# Improving a nanobody against chorismate mutase from Cyanophyceae

Target, chorismate mutase (possibly one domain of it): MKDIKYFRQEIDILDETLVKILVKRFDICRQVGIYKKKVGMPVMQPERVKAVKEKCAKLGEKHGINPDFLRQLYELIIFETCQLEEQLFQDFNIREKSATNSSKNGERDSLLVESMRQNSC

Starting binder, a nanobody numbered sequentially along its chain: QVQLQESGGGSVQAGGSLRLSCVASGSTDSINFTDWYRQAPGKQRELVAGIFNNGVLTYGDFVKGRFTISRDNAKNTVYLQMDSLKPEDTAVYYCAAIIILRTTTVLYYWGHGTQVTVSS

Here is the predicted structure of the unmutated complex.
């Protein structure tokens, strides 16, 4: 006899997929954070934040999802993204490694290390 | 771990061209982007160019269209084509491979560098 467990199993599969999509989105956002640092852009970009929330709200309305719910959902997602980008800008999160086969060239004896440090934008 | 081998440096007259190569080996699937940096004596290291795995490019302001970064995925090689070279471009050029961890740690793997000398 099929019961509510069958519906819960379908939801569990969808929830796993949803989390995996968020993971991919965060991976891309980490790269965006590094790009921002490289080109001198600020982490917070209010017009972009507004545009993403409105775009996703409009997409939700098109597909029968409450647009206010999606605005709130993306506010949470974007807040988490901004926290990730802020953490990436901290100097202590950068670790330098030698990428050579020489055993004498361990980490940290290079003049390269100090020139990479920057404060958050 | 990632190993990097730079090549293609040397001496050239002003106005000349050089192509640098950076061959990556080891855990190359984990690399998120590859950069070329340069450091002249008495100066801080500066970004020359970068290429993300998705093809997004970055260039230092001083490049002004003179240098082009590109990648050959089949050879795990990133190239820096340097045209219209000036004496100011004289420096040691370093390849760096960057891995961004989900723990927010950023790992920079550095090669030994290759010397570029531009004579006036």
């Amino acid at each position: 006899m099929k019961d509510i467990k069958y519906f819960r199993q379908e939801i569990d599969i969808l929830d796993e997929t949803l989390v995996k999509i968020l993971v991919k989105r965060f991976d891309i956002c980490r790269q965006v954070g590094i790009y921002k640092k490289k080109v001198g852009m600020p982490v917070m970009q209010p017009e972009r934040v507004k545009a993403v929330k409105e775009k996703c709200a409009k997409l939700g309305e098109k597909h029968g999802i409450n647009p206010d719910f999606l605005r709130q959902l993306y506010e949470l997602i974007i807040f988490e993204t901004c926290q990730l980008e802020e953490q990436l800008f901290q100097d202590f999160n950068i670790r330098e490694k030698s990428a050579t086969n020489s055993s004498k060239n361990g980490e940290r004896d290079s003049l390269l290390v100090e020139s990479m440090r920057q404060n958050s934008c | 771990q990632v190993q990097l081998q730079e090549s293609g440096g040397g001496s050239v007259q002003a106005g000349g061209s050089l192509r640098l190569s950076c061959v990556a080996s080891g855990s190359t699937d984990s690399i998120n982007f590859t950069d070329w940096y340069r450091q002249a004596p008495g100066k801080q290291r500066e970004l020359v160019a970068g290429i993300f795995n998705n093809g997004v490019l970055t260039y230092g302001d001083f490049v002004k269209g003179r240098f082009t970064i590109s990648r050959d995925n089949a050879k795990n090689t990133v190239y820096l084509q340097m045209d219209s070279l000036k004496p100011e471009d004289t420096a040691v050029y370093y390849c760096a491979a960057i891995i961004i961890l989900r723990t927010t740690t950023v790992l920079y793997y550095w090669g030994h560098g290759t010397q570029v000398t531009v004579s006036s």

Every structure and every binding outcome below was computed by prediction; none was measured.

## 1. Y109→L

With Y109→L in place, the target was predicted to be engaged far worse than by the reference, which here was the starting design. Y109 sits late in CDR3, where it packed against the target's K97 and A99. The model found no trustworthy placement for the leucine variant, so there are no new contacts to compare. Leucine lacks tyrosine's broad aromatic ring, which may be what this spot needs. The reference kept Y109.

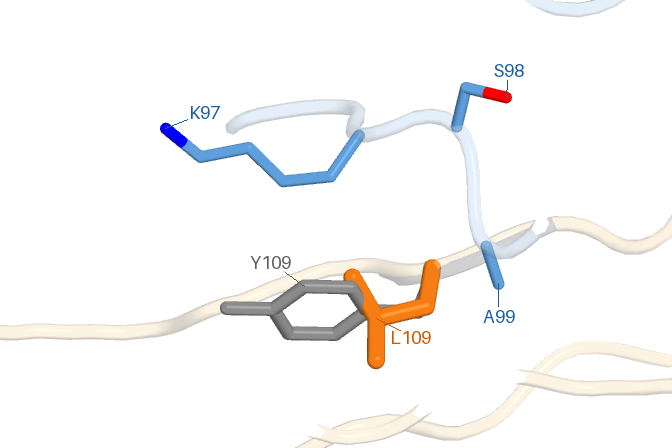
Close-up of Y109→L laid onto the earlier pose, with the old side chain in gray, the new one in orange and the target's K97, S98 and A99 in blue. Dashes in these pictures mark polar contacts in a single prediction; the text follows the consensus of the predictions, so the two can differ.

## 2. T58→Y and V106→L

Carrying T58→Y and V106→L, the binder was predicted to bind better than the reference. In CDR2, Y58 packed on the same target residues as T58 had, Y35 and K38. In CDR3, V106 had paired through its backbone with the target's N93 and R95 and packed on I94; L106 packed on L88 and F92 instead. The pose shifted, and the binder's Y37 gained a hydrogen bond to the target's K38. Larger side chains probably covered more of the surface, but the pair was tested together, so neither can claim the gain. Both were carried forward.

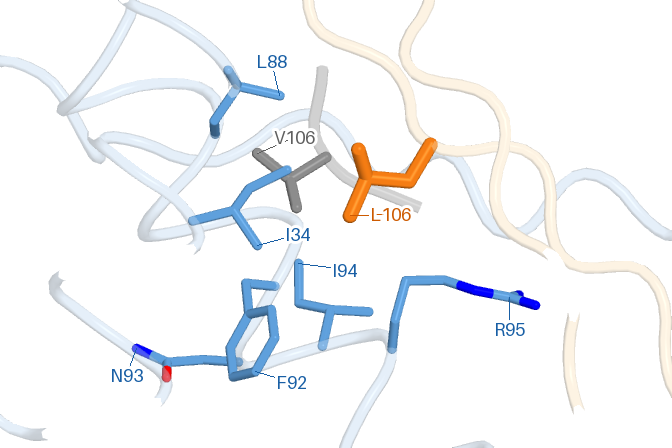
Close-up of V106→L with the target's I34, L88, F92, N93, I94 and R95.

## 3. V56→F

The V56→F variant of this binder was predicted to be a far weaker binder than the reference. V56, in CDR2, packed on the target's Y35. With phenylalanine there, the model could not settle on a reliable pose. The likeliest reason is bulk: the ring may be too large for the space valine filled. V56 stayed.

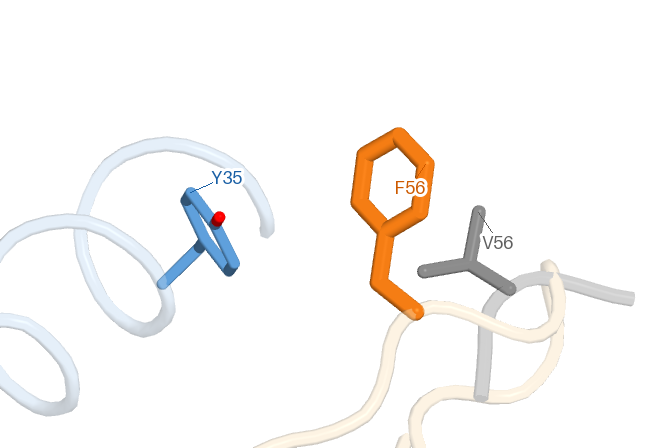
Close-up of V56→F with the target's Y35.

## 4. T104→S

With T104→S in place, the target was predicted to be engaged better than by the reference. T104, in the middle of CDR3, had only packed on the target's Q87 and L88. S104 kept that packing and added side-chain hydrogen bonds to R30 and to the backbone of L84. In the shifted pose, the backbone of the binder's L106 also bonded to the target's D91. The gain plausibly came from a polar side chain finding polar partners. S104 joined the reference.

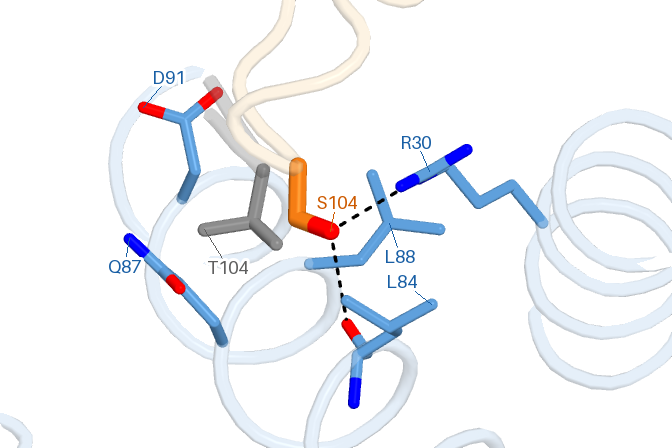
Close-up of T104→S with the target's R30, L84, Q87, L88 and D91.

## 5. L101→I, S104→Y and Y108→H

Carrying L101→I, S104→Y and Y108→H, the binder was predicted to bind far worse than the reference. All three positions are in CDR3. L101 only grazed the target's R30, S104 held the bonds just described, and Y108 packed on R95. The variant had no dependable pose. Tyrosine at 104 is much bulkier than serine and may not have fitted, though the three changes cannot be separated. None was kept.

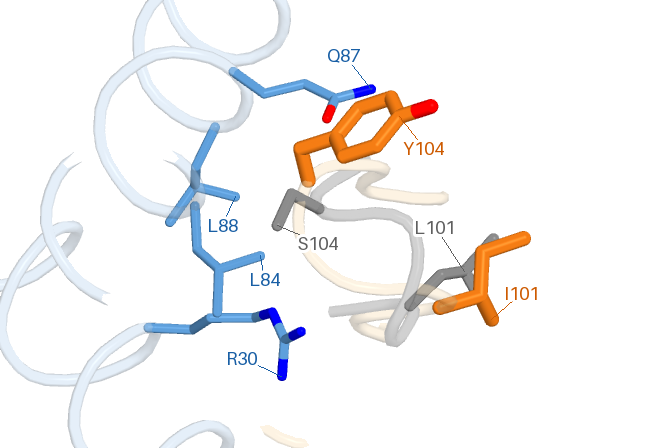
Close-up of S104→Y and L101→I laid onto the earlier pose, with the target's R30, L84, Q87 and L88.

## 6. F52→I, S104→N and Y108→I

The F52→I, S104→N and Y108→I variant of this binder was predicted to be about the same as the reference in binding. In CDR2, F52 had packed on the target's Q31, I34 and Y35; I52 kept only Y35. N104 held the bonds to R30 and the L84 backbone and added one to Q87. I108 packed on F92 as well as R95. Elsewhere, the binder's F33 reached Q31 and Y35, while Y37 lost its bond to K38. Gains and losses probably offset each other. The reference was unchanged.

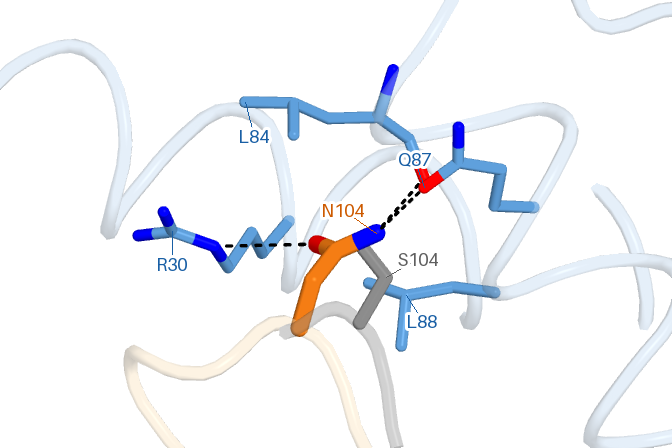
Close-up of S104→N with the target's R30, L84, Q87 and L88.

## 7. L101→Y

With L101→Y in place, the target was predicted to be engaged about as well as by the reference. Like L101, Y101 made only marginal contact with the target's R30. The pose moved, and the binder's L106 lost backbone bonds to D91 and R95 while its W110 gained one to K97. A side chain so near the edge of the contact probably has little direct influence. L101 stayed for now.

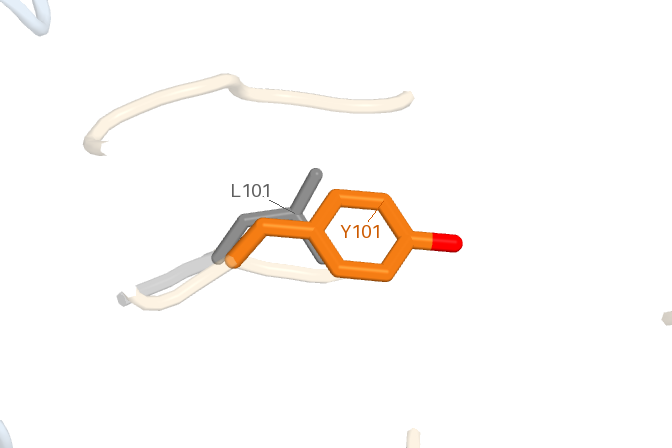
Close-up of L101→Y with the old binder laid onto the new pose; no target residue is close enough to be drawn.

## 8. S104→N and Y108→I

Carrying S104→N and Y108→I, the binder was predicted to bind about as well as the reference. N104 bonded to the target's R30 and Q87 but gave up the L84 backbone. I108 left R95 for L112. The binder's L106 also lost its packing on L88 and its backbone bonds to D91 and R95. The new bond at 104 may have been paid for by those losses. Neither substitution was kept.

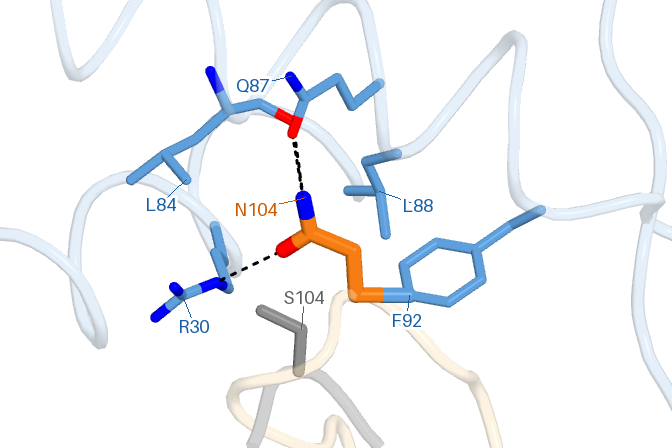
Close-up of S104→N with the target's R30, L84, Q87, L88 and F92.

## 9. I98→L and L101→Y

The I98→L and L101→Y variant of this binder was predicted to be a weaker binder than the reference. Residue 98, in CDR3, had no steady contact with the target before or after, and Y101 again only grazed R30. The binder's I100 even gained packing on L88, so the contacts do not explain the drop. Since L101→Y alone had been neutral, suspicion falls on I98→L. The reference stood.

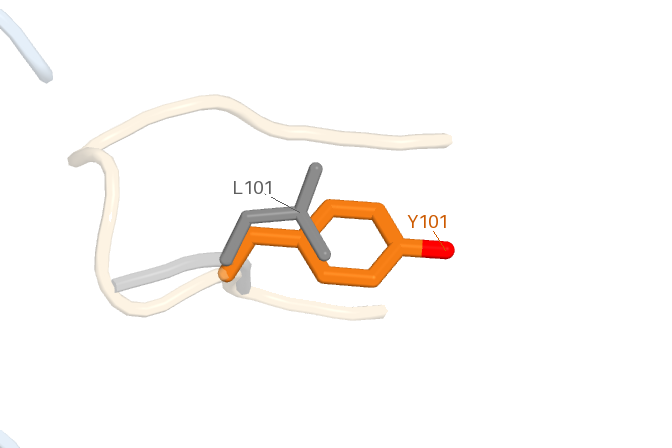
Close-up of L101→Y; no target residue is close enough to be drawn.

## 10. N32→D, L101→Y and L107→D

With N32→D, L101→Y and L107→D in place, the target was predicted to be engaged better than by the reference. In CDR1, N32 had merely brushed the target's Q31; D32 hydrogen-bonded to it. In CDR3, L107 had no steady partner, whereas D107 formed a salt bridge with R95. The binder's Y108 also gained a bond to E96. An acid facing R95 is a sensible source of the gain, though the trio was not split. All three were carried forward.

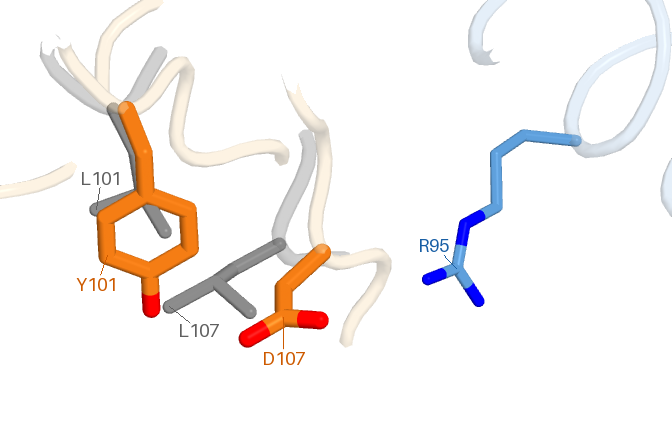
Close-up of L107→D and L101→Y with the target's R95.

## 11. S104→N

Carrying S104→N, the binder was predicted to bind better than the reference. S104 had bonded to the target's R30 and the L84 backbone. N104 traded the backbone bond for one to the Q87 side chain, kept R30, and packed on L84 as well as Q87 and L88. Asparagine's larger polar group probably serves this mixed patch better. N104 became part of the reference.

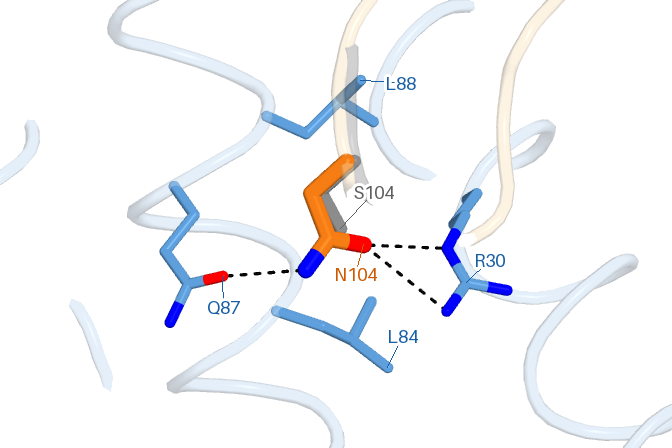
Close-up of S104→N with the target's R30, L84, Q87 and L88.

## 12. D32→Q, D35→E and V56→I

The D32→Q, D35→E and V56→I variant of this binder was predicted to be a weaker binder than the reference. Q32 packed on the target's Q31 but lost the hydrogen bond. E35, in CDR1, kept D35's salt bridge with K38, and I56 still packed on Y35. The binder's Y37, however, lost E96 and A99. With the charge at 35 preserved, the cause more likely lies in fit, but no single change can be blamed. All three were dropped.

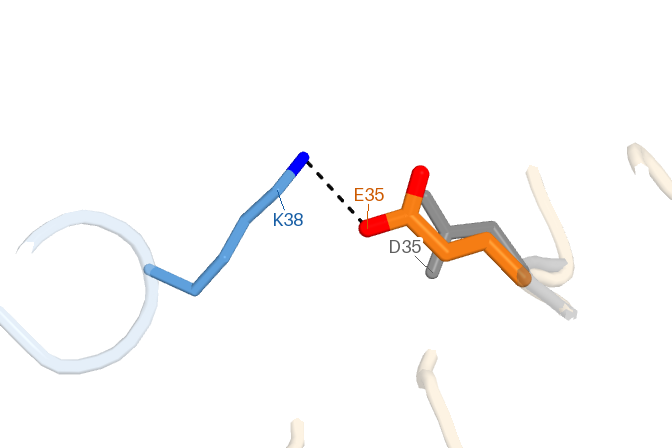
Close-up of D35→E with the target's K38.

## 13. F52→M, D107→Y and Y108→E

With F52→M, D107→Y and Y108→E in place, the target was predicted to be engaged far worse than by the reference. M52 still packed on the target's Q31 and Y35. Y107 lost the salt bridge with R95, and E108 lost both Y108's packing on R95 and A99 and its bond to E96. Neutral tyrosine cannot replace an acid opposite R95, which probably contributed. The reference was retained.

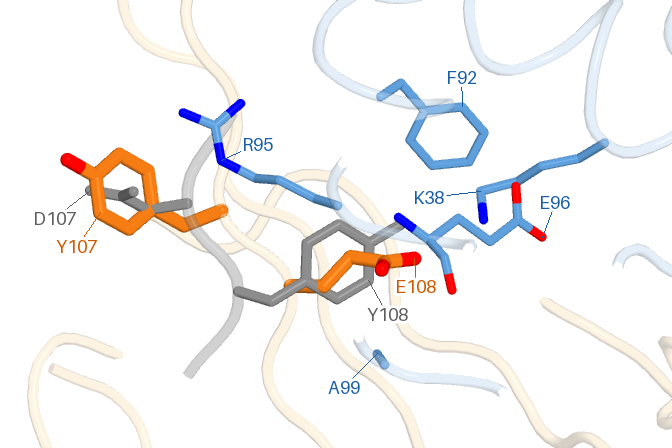
Close-up of Y108→E and D107→Y with the target's K38, F92, R95, E96 and A99.

## 14. D35→N, F52→Y and Y108→R

Carrying D35→N, F52→Y and Y108→R, the binder was predicted to bind far worse than the reference. D35 had a salt bridge with the target's K38, F52 packed on Q31, I34 and Y35, and Y108 touched R95, A99 and E96. No credible pose emerged for the variant. Charge is a likely problem: N35 is neutral opposite K38, and R108 would bring a positive charge towards R95. The shares cannot be divided, and nothing was kept.

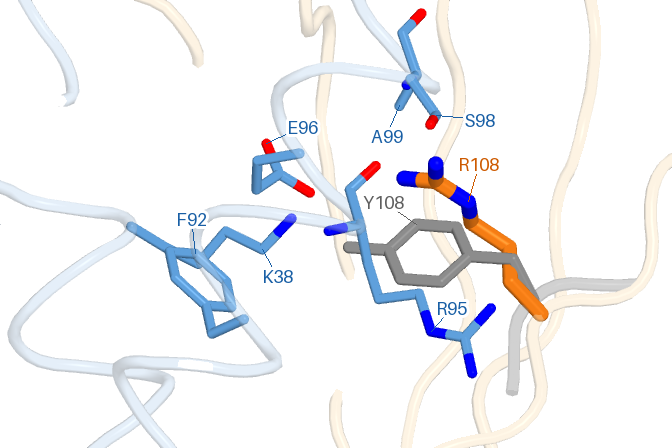
Close-up of Y108→R laid onto the earlier pose, with the target's K38, F92, R95, E96, S98 and A99.

## 15. R102→M

The R102→M variant of this binder was predicted to be a weaker binder than the reference. R102, in CDR3, formed a salt bridge with the target's D27, packed on V23 and R30, and bonded to R30 through its backbone. M102 kept only the backbone bond. Uncharged methionine cannot pair with D27, the probable reason for the drop. R102 stayed.

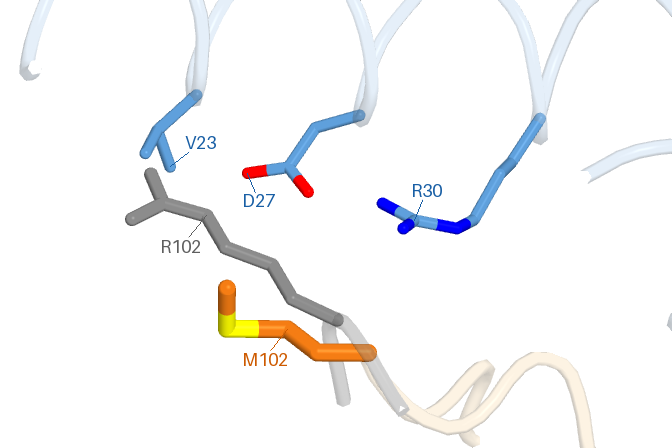
Close-up of R102→M with the target's V23, D27 and R30.

## 16. F52→A and Y58→V

With F52→A and Y58→V in place, the target was predicted to be engaged worse than by the reference. A52 had no steady contact, and V58 packed on the target's K38 and V39, no longer on Y35. The binder's F33 moved onto Q31 and Y35, but Y37 lost K38, E96 and A99. Trimming two aromatic side chains together probably removed too much contact surface. Both were rejected.

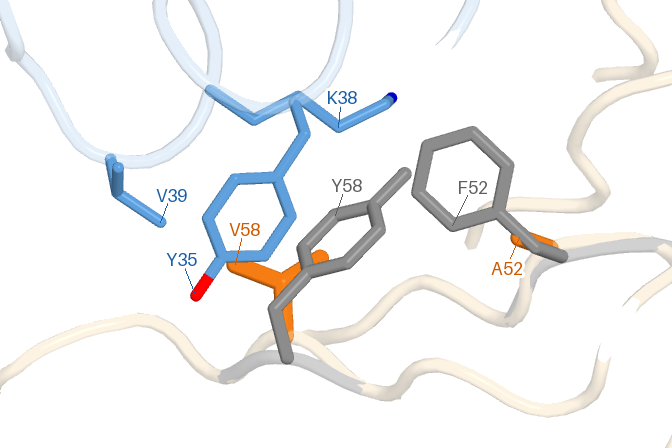
Close-up of Y58→V and F52→A with the old binder laid onto the new pose, and the target's Y35, K38 and V39.

## 17. F52→L

Carrying F52→L, the binder was predicted to bind about as well as the reference. L52 scarcely met the target's Q31 and lost I34 and Y35. The binder's F33 again moved onto Q31 and Y35, which may have compensated, although V56 lost Y35. F52 was retained.

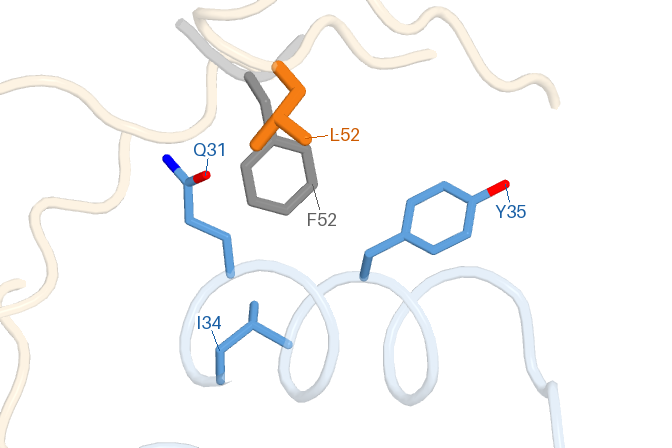
Close-up of F52→L with the target's Q31, I34 and Y35.

## 18. Y58→A and Y108→P

The Y58→A and Y108→P variant of this binder was predicted to be a far weaker binder than the reference. Y58 had packed on the target's Y35 and K38; Y108 had packed on R95 and A99 and bonded to E96. The model offered no reliable pose. Neither small alanine nor proline can supply a tyrosine's ring or hydroxyl, a likely handicap, but the two effects are entangled. The reference stood.

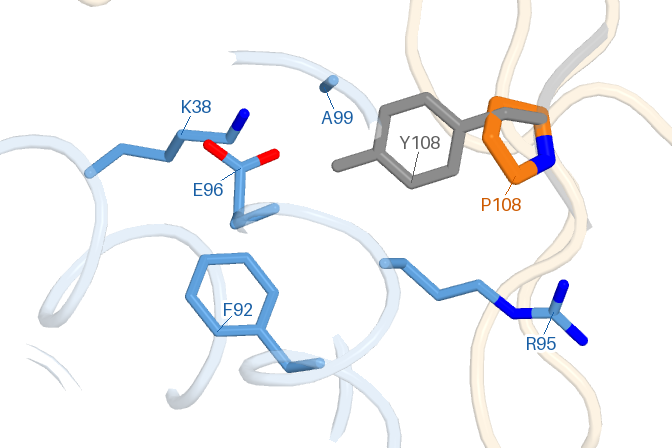
Close-up of Y108→P laid onto the earlier pose, with the target's K38, F92, R95, E96 and A99.

## The best design

The best design was the reference set at step 11. It differs from the start by N32→D, T58→Y, L101→Y, T104→N, V106→L and L107→D, and is predicted to bind far better.

Best binder: QVQLQESGGGSVQAGGSLRLSCVASGSTDSIDFTDWYRQAPGKQRELVAGIFNNGVLYYGDFVKGRFTISRDNAKNTVYLQMDSLKPEDTAVYYCAAIIIYRTNTLDYYWGHGTQVTVSS

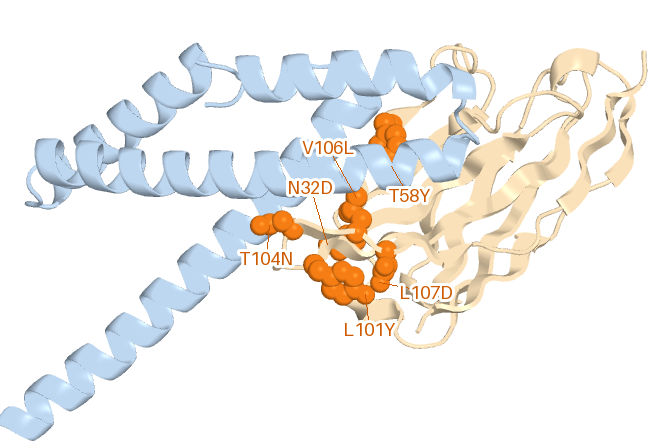
The whole final complex, with the target in pale blue, the binder in pale orange and the side chains that differ from the start as orange spheres.

## What this target wants from a binder

The predictions favor a CDR3 that combines charge, polarity and greasy contact. Position 102 should keep its arginine for the target's D27; methionine alone weakened the prediction. Position 104 wants a modest polar side chain: serine improved on threonine, and asparagine on serine, each tested alone. Tyrosine there appeared only in a failed trio. Leucine at 106 suits the target's L88 and F92, and an acid at 107 suits R95, though both arrived with other changes.

Tyrosine is the safest choice at 108 and 109. Leucine at 109 was damaging by itself. At 108, histidine, glutamate, arginine and proline all featured in much weaker combinations, while isoleucine came out level alongside N104; none was tested alone.

In CDR1 and CDR2, the predictions favor an acid at 35 facing the target's K38, although even glutamate accompanied a weaker result. Aspartate at 32 can bond to Q31, and tyrosine at 58 covers Y35 and K38, but neither was isolated. Valine at 56 should not become phenylalanine. Position 52 is more forgiving: leucine matched phenylalanine, perhaps because F33 can shift to cover Y35.

The things to avoid are extra bulk at 56, loss of the charge at 102, and several simultaneous changes among the residues that hold K38, R95 and E96. Position 101 seems free to vary between leucine and tyrosine, while 98 is a reminder that a residue without steady target contact may still matter.